# Reading a designed interface on a DUF4390 domain-containing protein

The target is a DUF4390 domain-containing protein from an Acidobacteriota bacterium.

Target sequence: MRSALVVLWLLAFAAGPAAEEPRIEALHISFEGDRVLAAFSLQDAFDHRLASRLDSGLPTSILYRLELHHDRKRWYDRQLQENTLEAVAVYDAVARTYTVHVKLDGKLIESRTLRARDEVEAAMTRIGPLPVFSLERVREPGRLLVKVRAELGSRTLLSFIPVTVATDWADSNKIRSQSGG

Starting binder, a 70-residue minibinder: MEFTKEELKEYLKKLFLSSSISKNVGLALFNFYSSRVKDSLKEDGLDYTFLHNGKQYTFYKKGDRYYLKQ

The predicted pose of the binder on its target:
């Protein structure tokens, strides 16, 4: 009598595709002189909510929190600096184009006009390589890493509780400061 | 400023290689930004802007020529 196992298998097949959680992937840092360059991607950012907002012509943004840490061998990491990278997309129905702005701490880093939505999604989620921190004020030698988290706006839980939609923090590779130490 | 396609590629290559201490990093930046220019300037009426070493660069296409806004 294998009826329970067949029902279990059918329930597994009857489950629709599981929604993937948004996450930071391929986070890698390198040095360029006294600058730290970062490159990473945000996976599974565009669900129905974000895609619908973009299609409606409302400004659609993804906020990336970036933290520079000193990796300490026998202690917890120490945060040295933080920056915010914002990717904003706006659709212009008259021109039939999207404009994507990428700003680091409010300073425009990159701006693109694009026609295809998949290009907009890529422009907002495939980041760098670009300089995100300066080591001019970092005096101590040691290993550095960058941590990144994406914030995708807020949604309402149970029709009345606002919550932020965000990824977990991702850690980069670790690199050793050459000039300061 | 006006470029053919090849002149623009050489301008970008010179820009990123001359400003980079590491050749590998300079080539990575060149490859990244030249790919973005190519993808963004497929047709007239589209712009691409980036910041490099504190200076903004804005490119656009008109016909078979490319332009850097002054």

Every structure and binding effect discussed here comes from computation; none has been measured in a laboratory.

## The first loop and the strand beside T113

Trial 1 makes two swaps, I21->S and E43->R, both in binder loops. With them, the complex is predicted to form as readily as that of the reference (the best design so far, here the starting one), so the reference stays. I21 uses its backbone to hydrogen-bond the target's E32. S21 keeps that bond, and its side chain adds one to the backbone of the target's G33. At 43, a salt bridge with the target's R115 gives way to two like charges side by side, although R43 still rests against R115. The gain and the loss may roughly cancel.

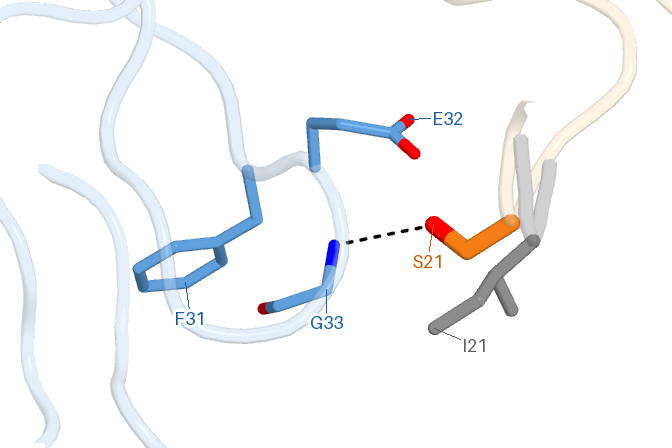
I21->S with the target's F31, E32 and G33; the old side chain is gray, the new one orange and the target's residues blue. Only one of the repeated predictions is pictured each time, with dashes for its possible hydrogen bonds; the discussion ignores those that don't recur across predictions.

Trial 2 is a single swap, D47->Q, on the binder's second strand. Variant D47->Q, scored against the target: no predicted change in affinity, and the reference stays. D47 pairs backbone to backbone with the target's T113, and its backbone also bonds to T113 itself. Q47 keeps both. Since the backbone makes these contacts, it is plausible that the side chain matters little here.

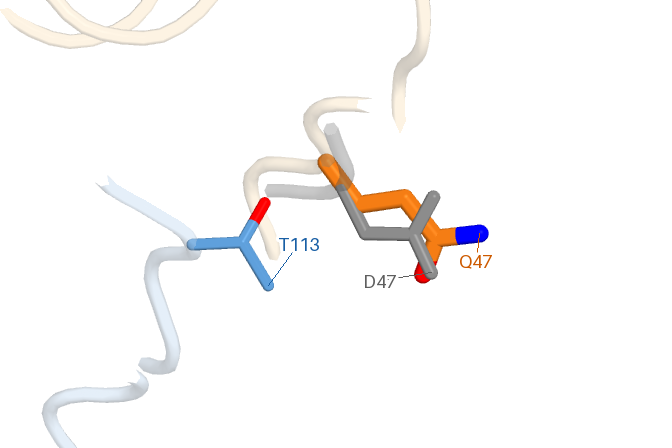
D47->Q beside the target's T113.

Trial 3 combines D47->E with T49->R, two positions along on the same strand. Tagged D47->E, T49->R; the binder is now predicted to bind the target as before, and the reference stays. E47 keeps both backbone bonds to T113. R49, like T49, pairs through its backbone with the target's S111 and lies against it. With the listed contacts unchanged, an even result is unsurprising.

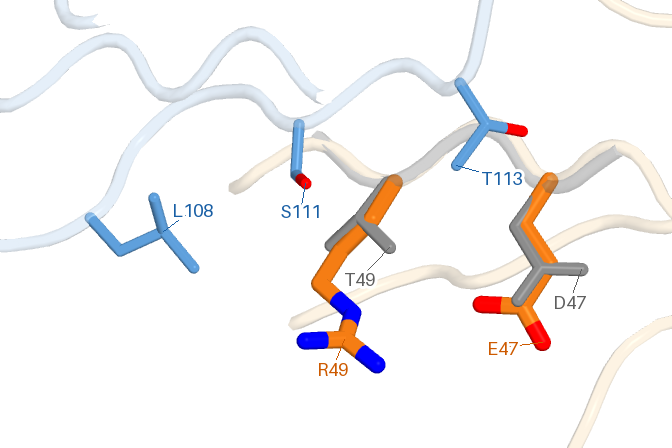
D47->E and T49->R with the target's L108, S111 and T113.

Trial 4 tests T49->R alone. With this swap, the complex is predicted to form more readily than the reference's, so R49 is carried forward. Position 49 itself keeps the same contacts with S111. The change shows up on the binder's second helix, where R36 now also lies against the target's E110 and its side chain hydrogen-bonds the backbone of A123. The contacts don't explain how residue 49 brings this about. Set beside trial 3, the result hints that E47 costs something next to R49.

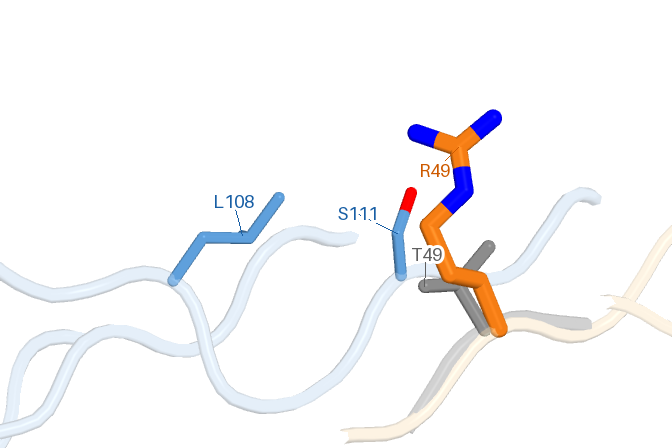
T49->R with the target's L108 and S111.

## Two phenylalanine positions on the strand

Trial 5 swaps L46->F, near the start of the binder's second strand. Variant L46->F, scored against the target: a predicted gain in affinity over the reference, so F46 is carried forward. L46 touches the target's T113 and R115. F46 keeps both and reaches T97 and L114 as well. The likely reason is size: a larger hydrophobic ring covers more of the target. Elsewhere, the side chain of Q56 gains a hydrogen bond to the backbone of L108, while D47 loses its extra backbone bond to T113.

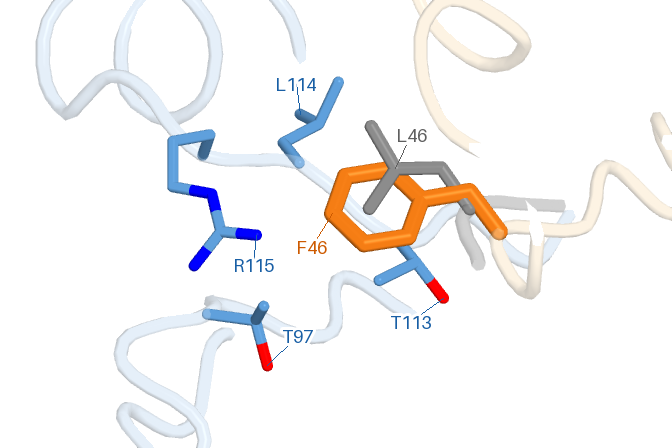
L46->F with the target's T97, T113, L114 and R115.

Trial 6 swaps F50->I, further along that strand. Tagged F50->I; the binder is now predicted to bind the target much less readily than the reference, so F50 stays. Both F50 and I50 only graze the target's I109 and E110. The binder's E43 gains contact with R115, and Q56 loses its bond to L108. Those small shifts don't account for so large a drop.

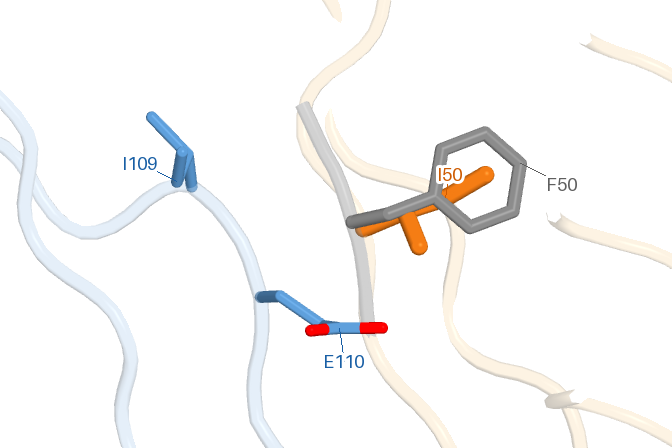
F50->I with the target's I109 and E110.

## Charged and strand positions: 42, 49 and 36

Trial 7 swaps K42->P in the loop after the binder's second helix. With this swap, the complex is predicted to form much less readily than the reference's, so K42 stays. K42 forms a salt bridge with E119 on a target helix. Proline carries no charge to answer E119, which is a plausible reason for the drop. The model finds no trustworthy placement for the variant, so its new contacts can't be read.

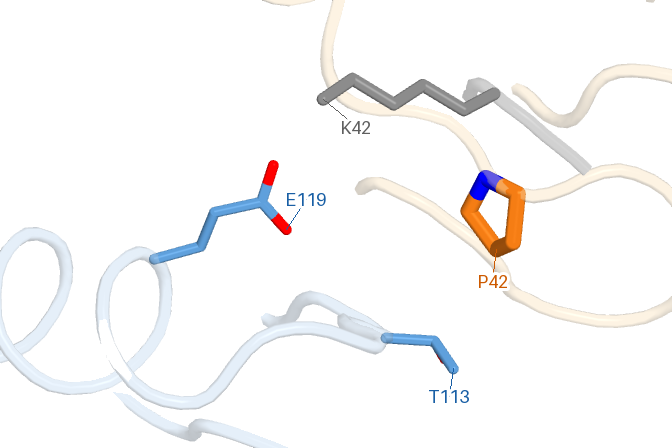
K42->P, laid onto the earlier design's pose, with the target's T113 and E119.

Trial 8 swaps R49->D. Variant R49->D, scored against the target: a large predicted loss in affinity, so R49 stays. R49 pairs through its backbone with S111, whose neighbor in the target strand is the acidic E110. A negative side chain is probably unwelcome so close to another negative one. Here too the variant's placement is unreliable.

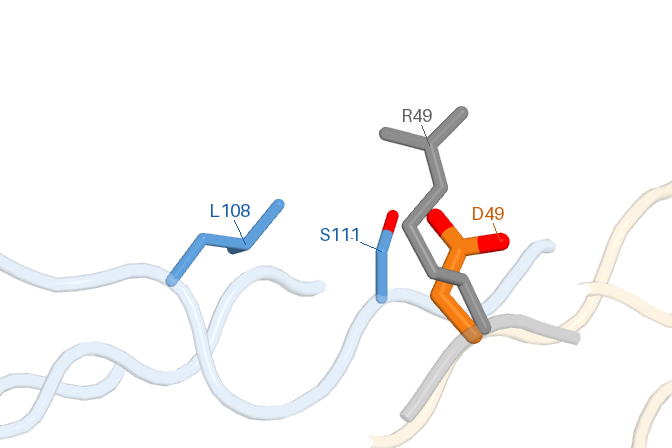
R49->D, laid onto the earlier design's pose, with the target's L108 and S111.

Trial 9 pairs R36->Q on the helix with F46->Y on the strand. Tagged R36->Q, F46->Y; the binder is now predicted to bind the target much less readily than the reference, so both swaps are dropped. R36 has a salt bridge with the target's E110, touches R112 despite the like charge, and hydrogen-bonds the backbone of R126 through its side chain. Glutamine is polar but uncharged, so it can't replace the salt bridge, and that may be the main cost. F46->Y could contribute too; this trial can't separate them, and the variant has no dependable pose.

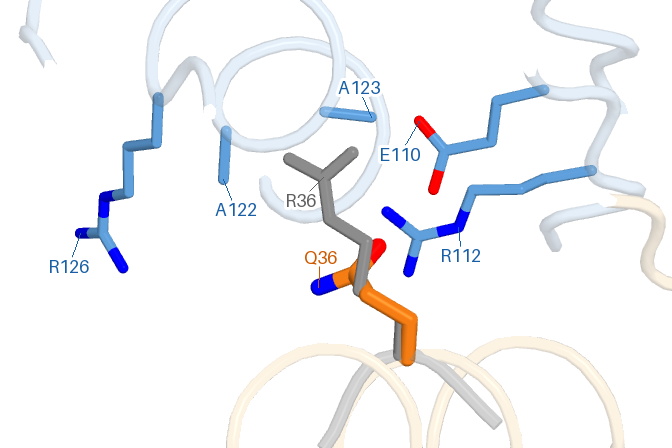
R36->Q, laid onto the earlier design's pose, with the target's E110, R112, A122, A123 and R126.

## The helix face over E32 and P129

Trial 10 combines L29->K on the binder's second helix with F50->I on the strand. With both swaps, the complex is predicted to form more readily than the reference's, so K29 and I50 are carried forward. L29 lies against the target's L37 and P129. K29 keeps those contacts and adds a salt bridge with E32, a natural match of opposite charges. F32 and Y33 also gain contacts in the target loop at I127 and P129, while I21 and Q56 each lose a hydrogen bond. I50 fared badly alone in trial 6, so its effect evidently depends on its surroundings.

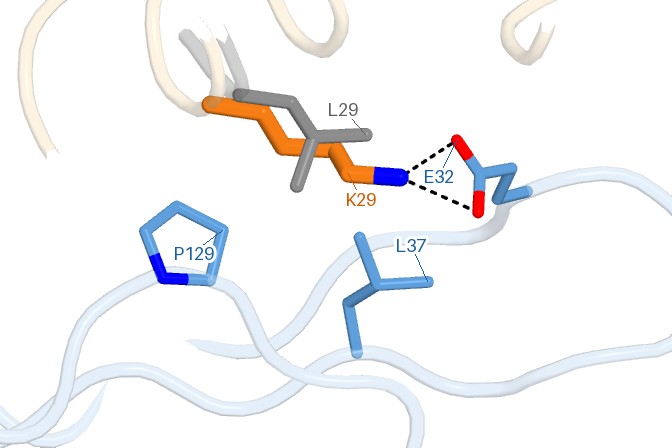
L29->K with the target's E32, L37 and P129.

Trial 11 makes two helix swaps, F32->H and R36->D. Variant F32->H, R36->D, scored against the target: a large predicted loss in affinity, so F32 and R36 stay. F32 sits against the target's I127, G128 and P129, while R36 holds E110 and bonds to the backbones of A123 and R126. D36 would put a negative charge where R36 had answered E110, a likely source of trouble. The share due to H32 is unknown, and the variant's pose can't be trusted.

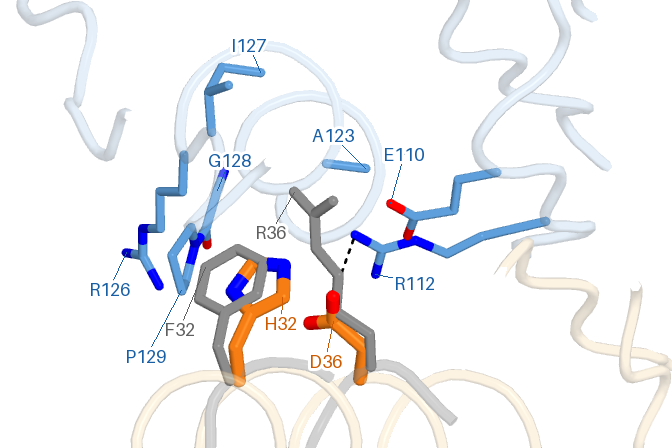
F32->H and R36->D with the target's E110, R112, A123, R126, I127, G128 and P129.

Trial 12 combines F30->Y on the helix with D47->S on the strand. Tagged F30->Y, D47->S; the binder is now predicted to bind the target more readily than the reference, so Y30 and S47 are carried forward. Neither F30 nor Y30 has a steady target contact. S47 keeps the backbone pairing with T113 but loses the hydrogen bond made by D47's side chain. Nearby, V25 reaches the target's S30, A28 reaches P129 and F32 reaches L130, while K29 and Y33 let go of P129. With contacts both gained and lost, the cause stays open, and neither swap can claim the credit.

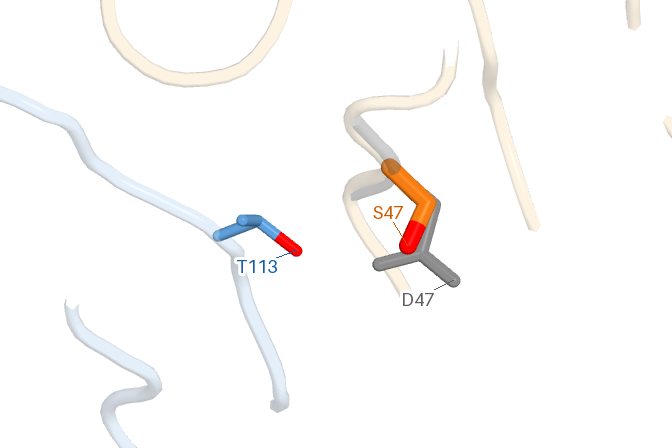
D47->S beside the target's T113.

## Loop and strand positions revisited

Trial 13 combines E43->R with R49->Y. With both swaps, the complex is predicted to form as readily as the reference's, so E43 and R49 stay. R43 again faces the like charge of R115, but now also forms a salt bridge with the target's E119. Y49 keeps the backbone pairing with S111 and lays its ring against L108, E110 and S111. The charge clash may offset the added contact.

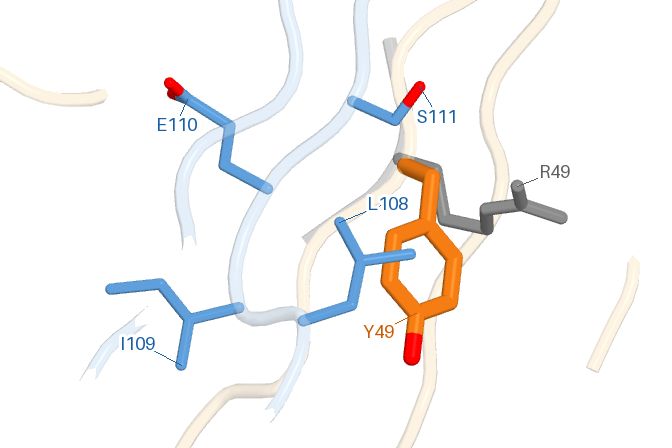
R49->Y with the target's L108, I109, E110 and S111.

Trial 14 combines R36->Y with K42->H. Variant R36->Y, K42->H, scored against the target: a large predicted loss in affinity, so both swaps are dropped. The binder is modelled in a different pose, with Y36 against the target's H101, K103 and L108, and H42 against K107. The salt bridges to E110 and E119 are gone, and losing those charge pairs may be what undoes the original pose. This trial alone can't divide the blame.

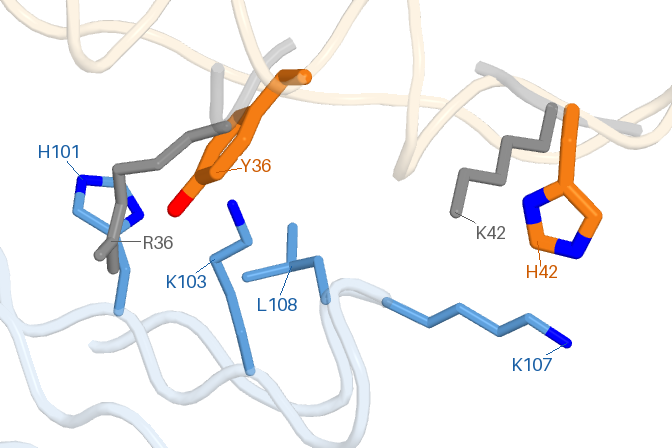
R36->Y and K42->H, with the old binder laid onto the new pose, and the target's H101, K103, K107 and L108.

Trial 15 combines S22->D in the first loop with H52->Y on the strand. Tagged S22->D, H52->Y; the binder is now predicted to bind the target more readily than the reference, so D22 and Y52 are carried forward. Neither position has a steady target contact before or after. Elsewhere, S20 gains a hydrogen bond to the target's E32, K29 returns to P129 and I50 settles against E110, while I21 and V25 each lose a contact. These shifts don't clearly explain the gain, and the two swaps aren't separated.

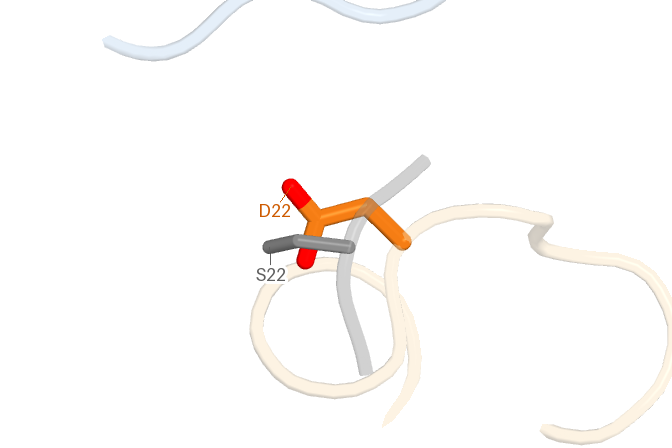
S22->D, with no target residue close enough to be drawn.

## The helix arginine and its neighbors

Trial 16 combines R36->H with L51->Y. With both swaps, the complex is predicted to form much less readily than the reference's, so R36 and L51 stay. Histidine is mostly uncharged at neutral pH, so it is a weak partner for E110. L51 touches the target's K107 and I109 and pairs with I109 through its backbone, so Y51 may matter too. The variant's pose is unreliable.

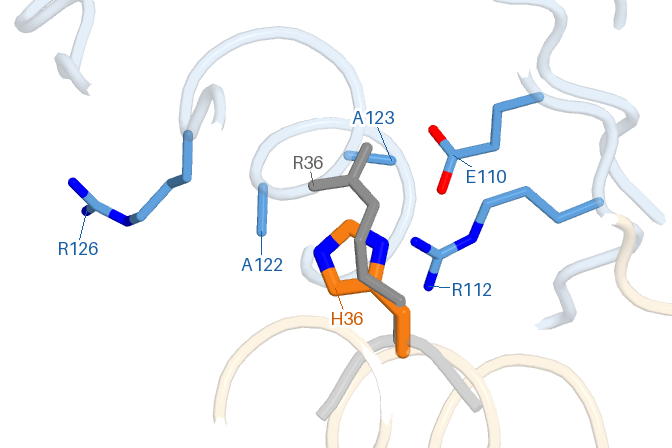
R36->H, laid onto the earlier design's pose, with the target's E110, R112, A122, A123 and R126.

Trial 17 combines A28->I on the helix with R49->L on the strand. Variant A28->I, R49->L, scored against the target: a large predicted loss in affinity, so A28 and R49 stay. A28 fits against the target's P129, and the bulkier isoleucine may crowd it. L49 could equally be at fault, and no reliable pose is available to settle the matter.

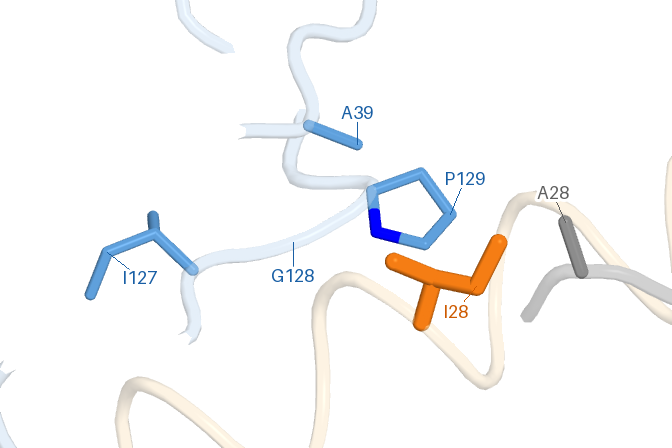
A28->I, laid onto the earlier design's pose, with the target's A39, I127, G128 and P129.

Trial 18 tests R36->Y alone. Tagged R36->Y; the binder is now predicted to bind the target much less readily than the reference, so R36 stays. Tyrosine has an aromatic ring but no positive charge for E110, which probably explains much of the drop. The variant again lacks a dependable pose. With no partner swap this time, the loss belongs to position 36.

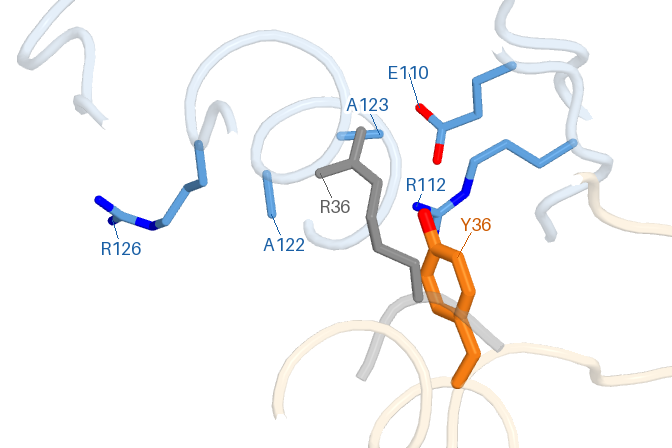
R36->Y, laid onto the earlier design's pose, with the target's E110, R112, A122, A123 and R126.

The best design overall is the one from trial 15, predicted to bind far better than the starting binder. It carries S22->D, L29->K, F30->Y, L46->F, D47->S, T49->R, F50->I and H52->Y.

Final binder: MEFTKEELKEYLKKLFLSSSIDKNVGLAKYNFYSSRVKDSLKEDGFSYRILYNGKQYTFYKKGDRYYLKQ

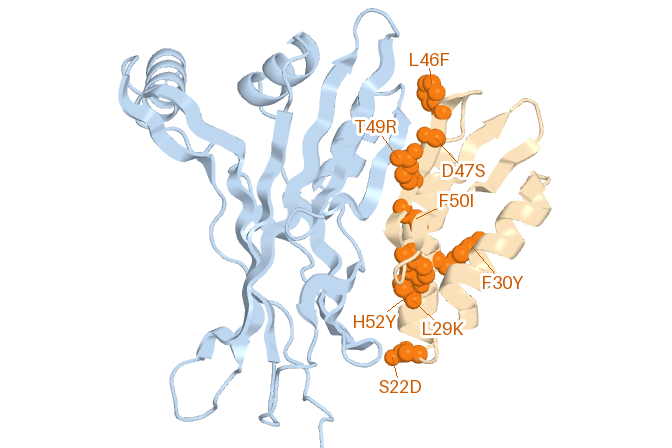
The whole final complex, with the target pale blue, the binder pale orange and the side chains that differ from the start as orange spheres.

## What this target wants from a binder

The predictions favor a positive charge at three binder positions. R36 is the clearest: it answers E110 and reaches the backbones of A123 and R126, and Q, D, H and Y all come with large predicted losses, Y even on its own. K42 answers E119, and proline there is costly. K29 answers E32, though it was tried only together with I50.

They also favor hydrophobic contact at two places. A large ring at 46 covers T97, T113, L114 and R115 better than leucine does. F32 sits against the loop from I127 to L130, and its one replacement, histidine, failed alongside a swap at R36. Keep A28 small beside P129, though the evidence against isoleucine there is shared with L49.

Along the strand, the backbone pairing with T113, S111 and I109 does much of the work. Position 47 tolerates several polar side chains. Position 49 accepts T, R or Y, with R favored, but aspartate should be avoided. Position 50 depends on context: isoleucine fails beside L29 yet is accepted beside K29. The gains that came with Y30, D22 and Y52 have no clear contact to explain them, so they are better treated as observations than as rules.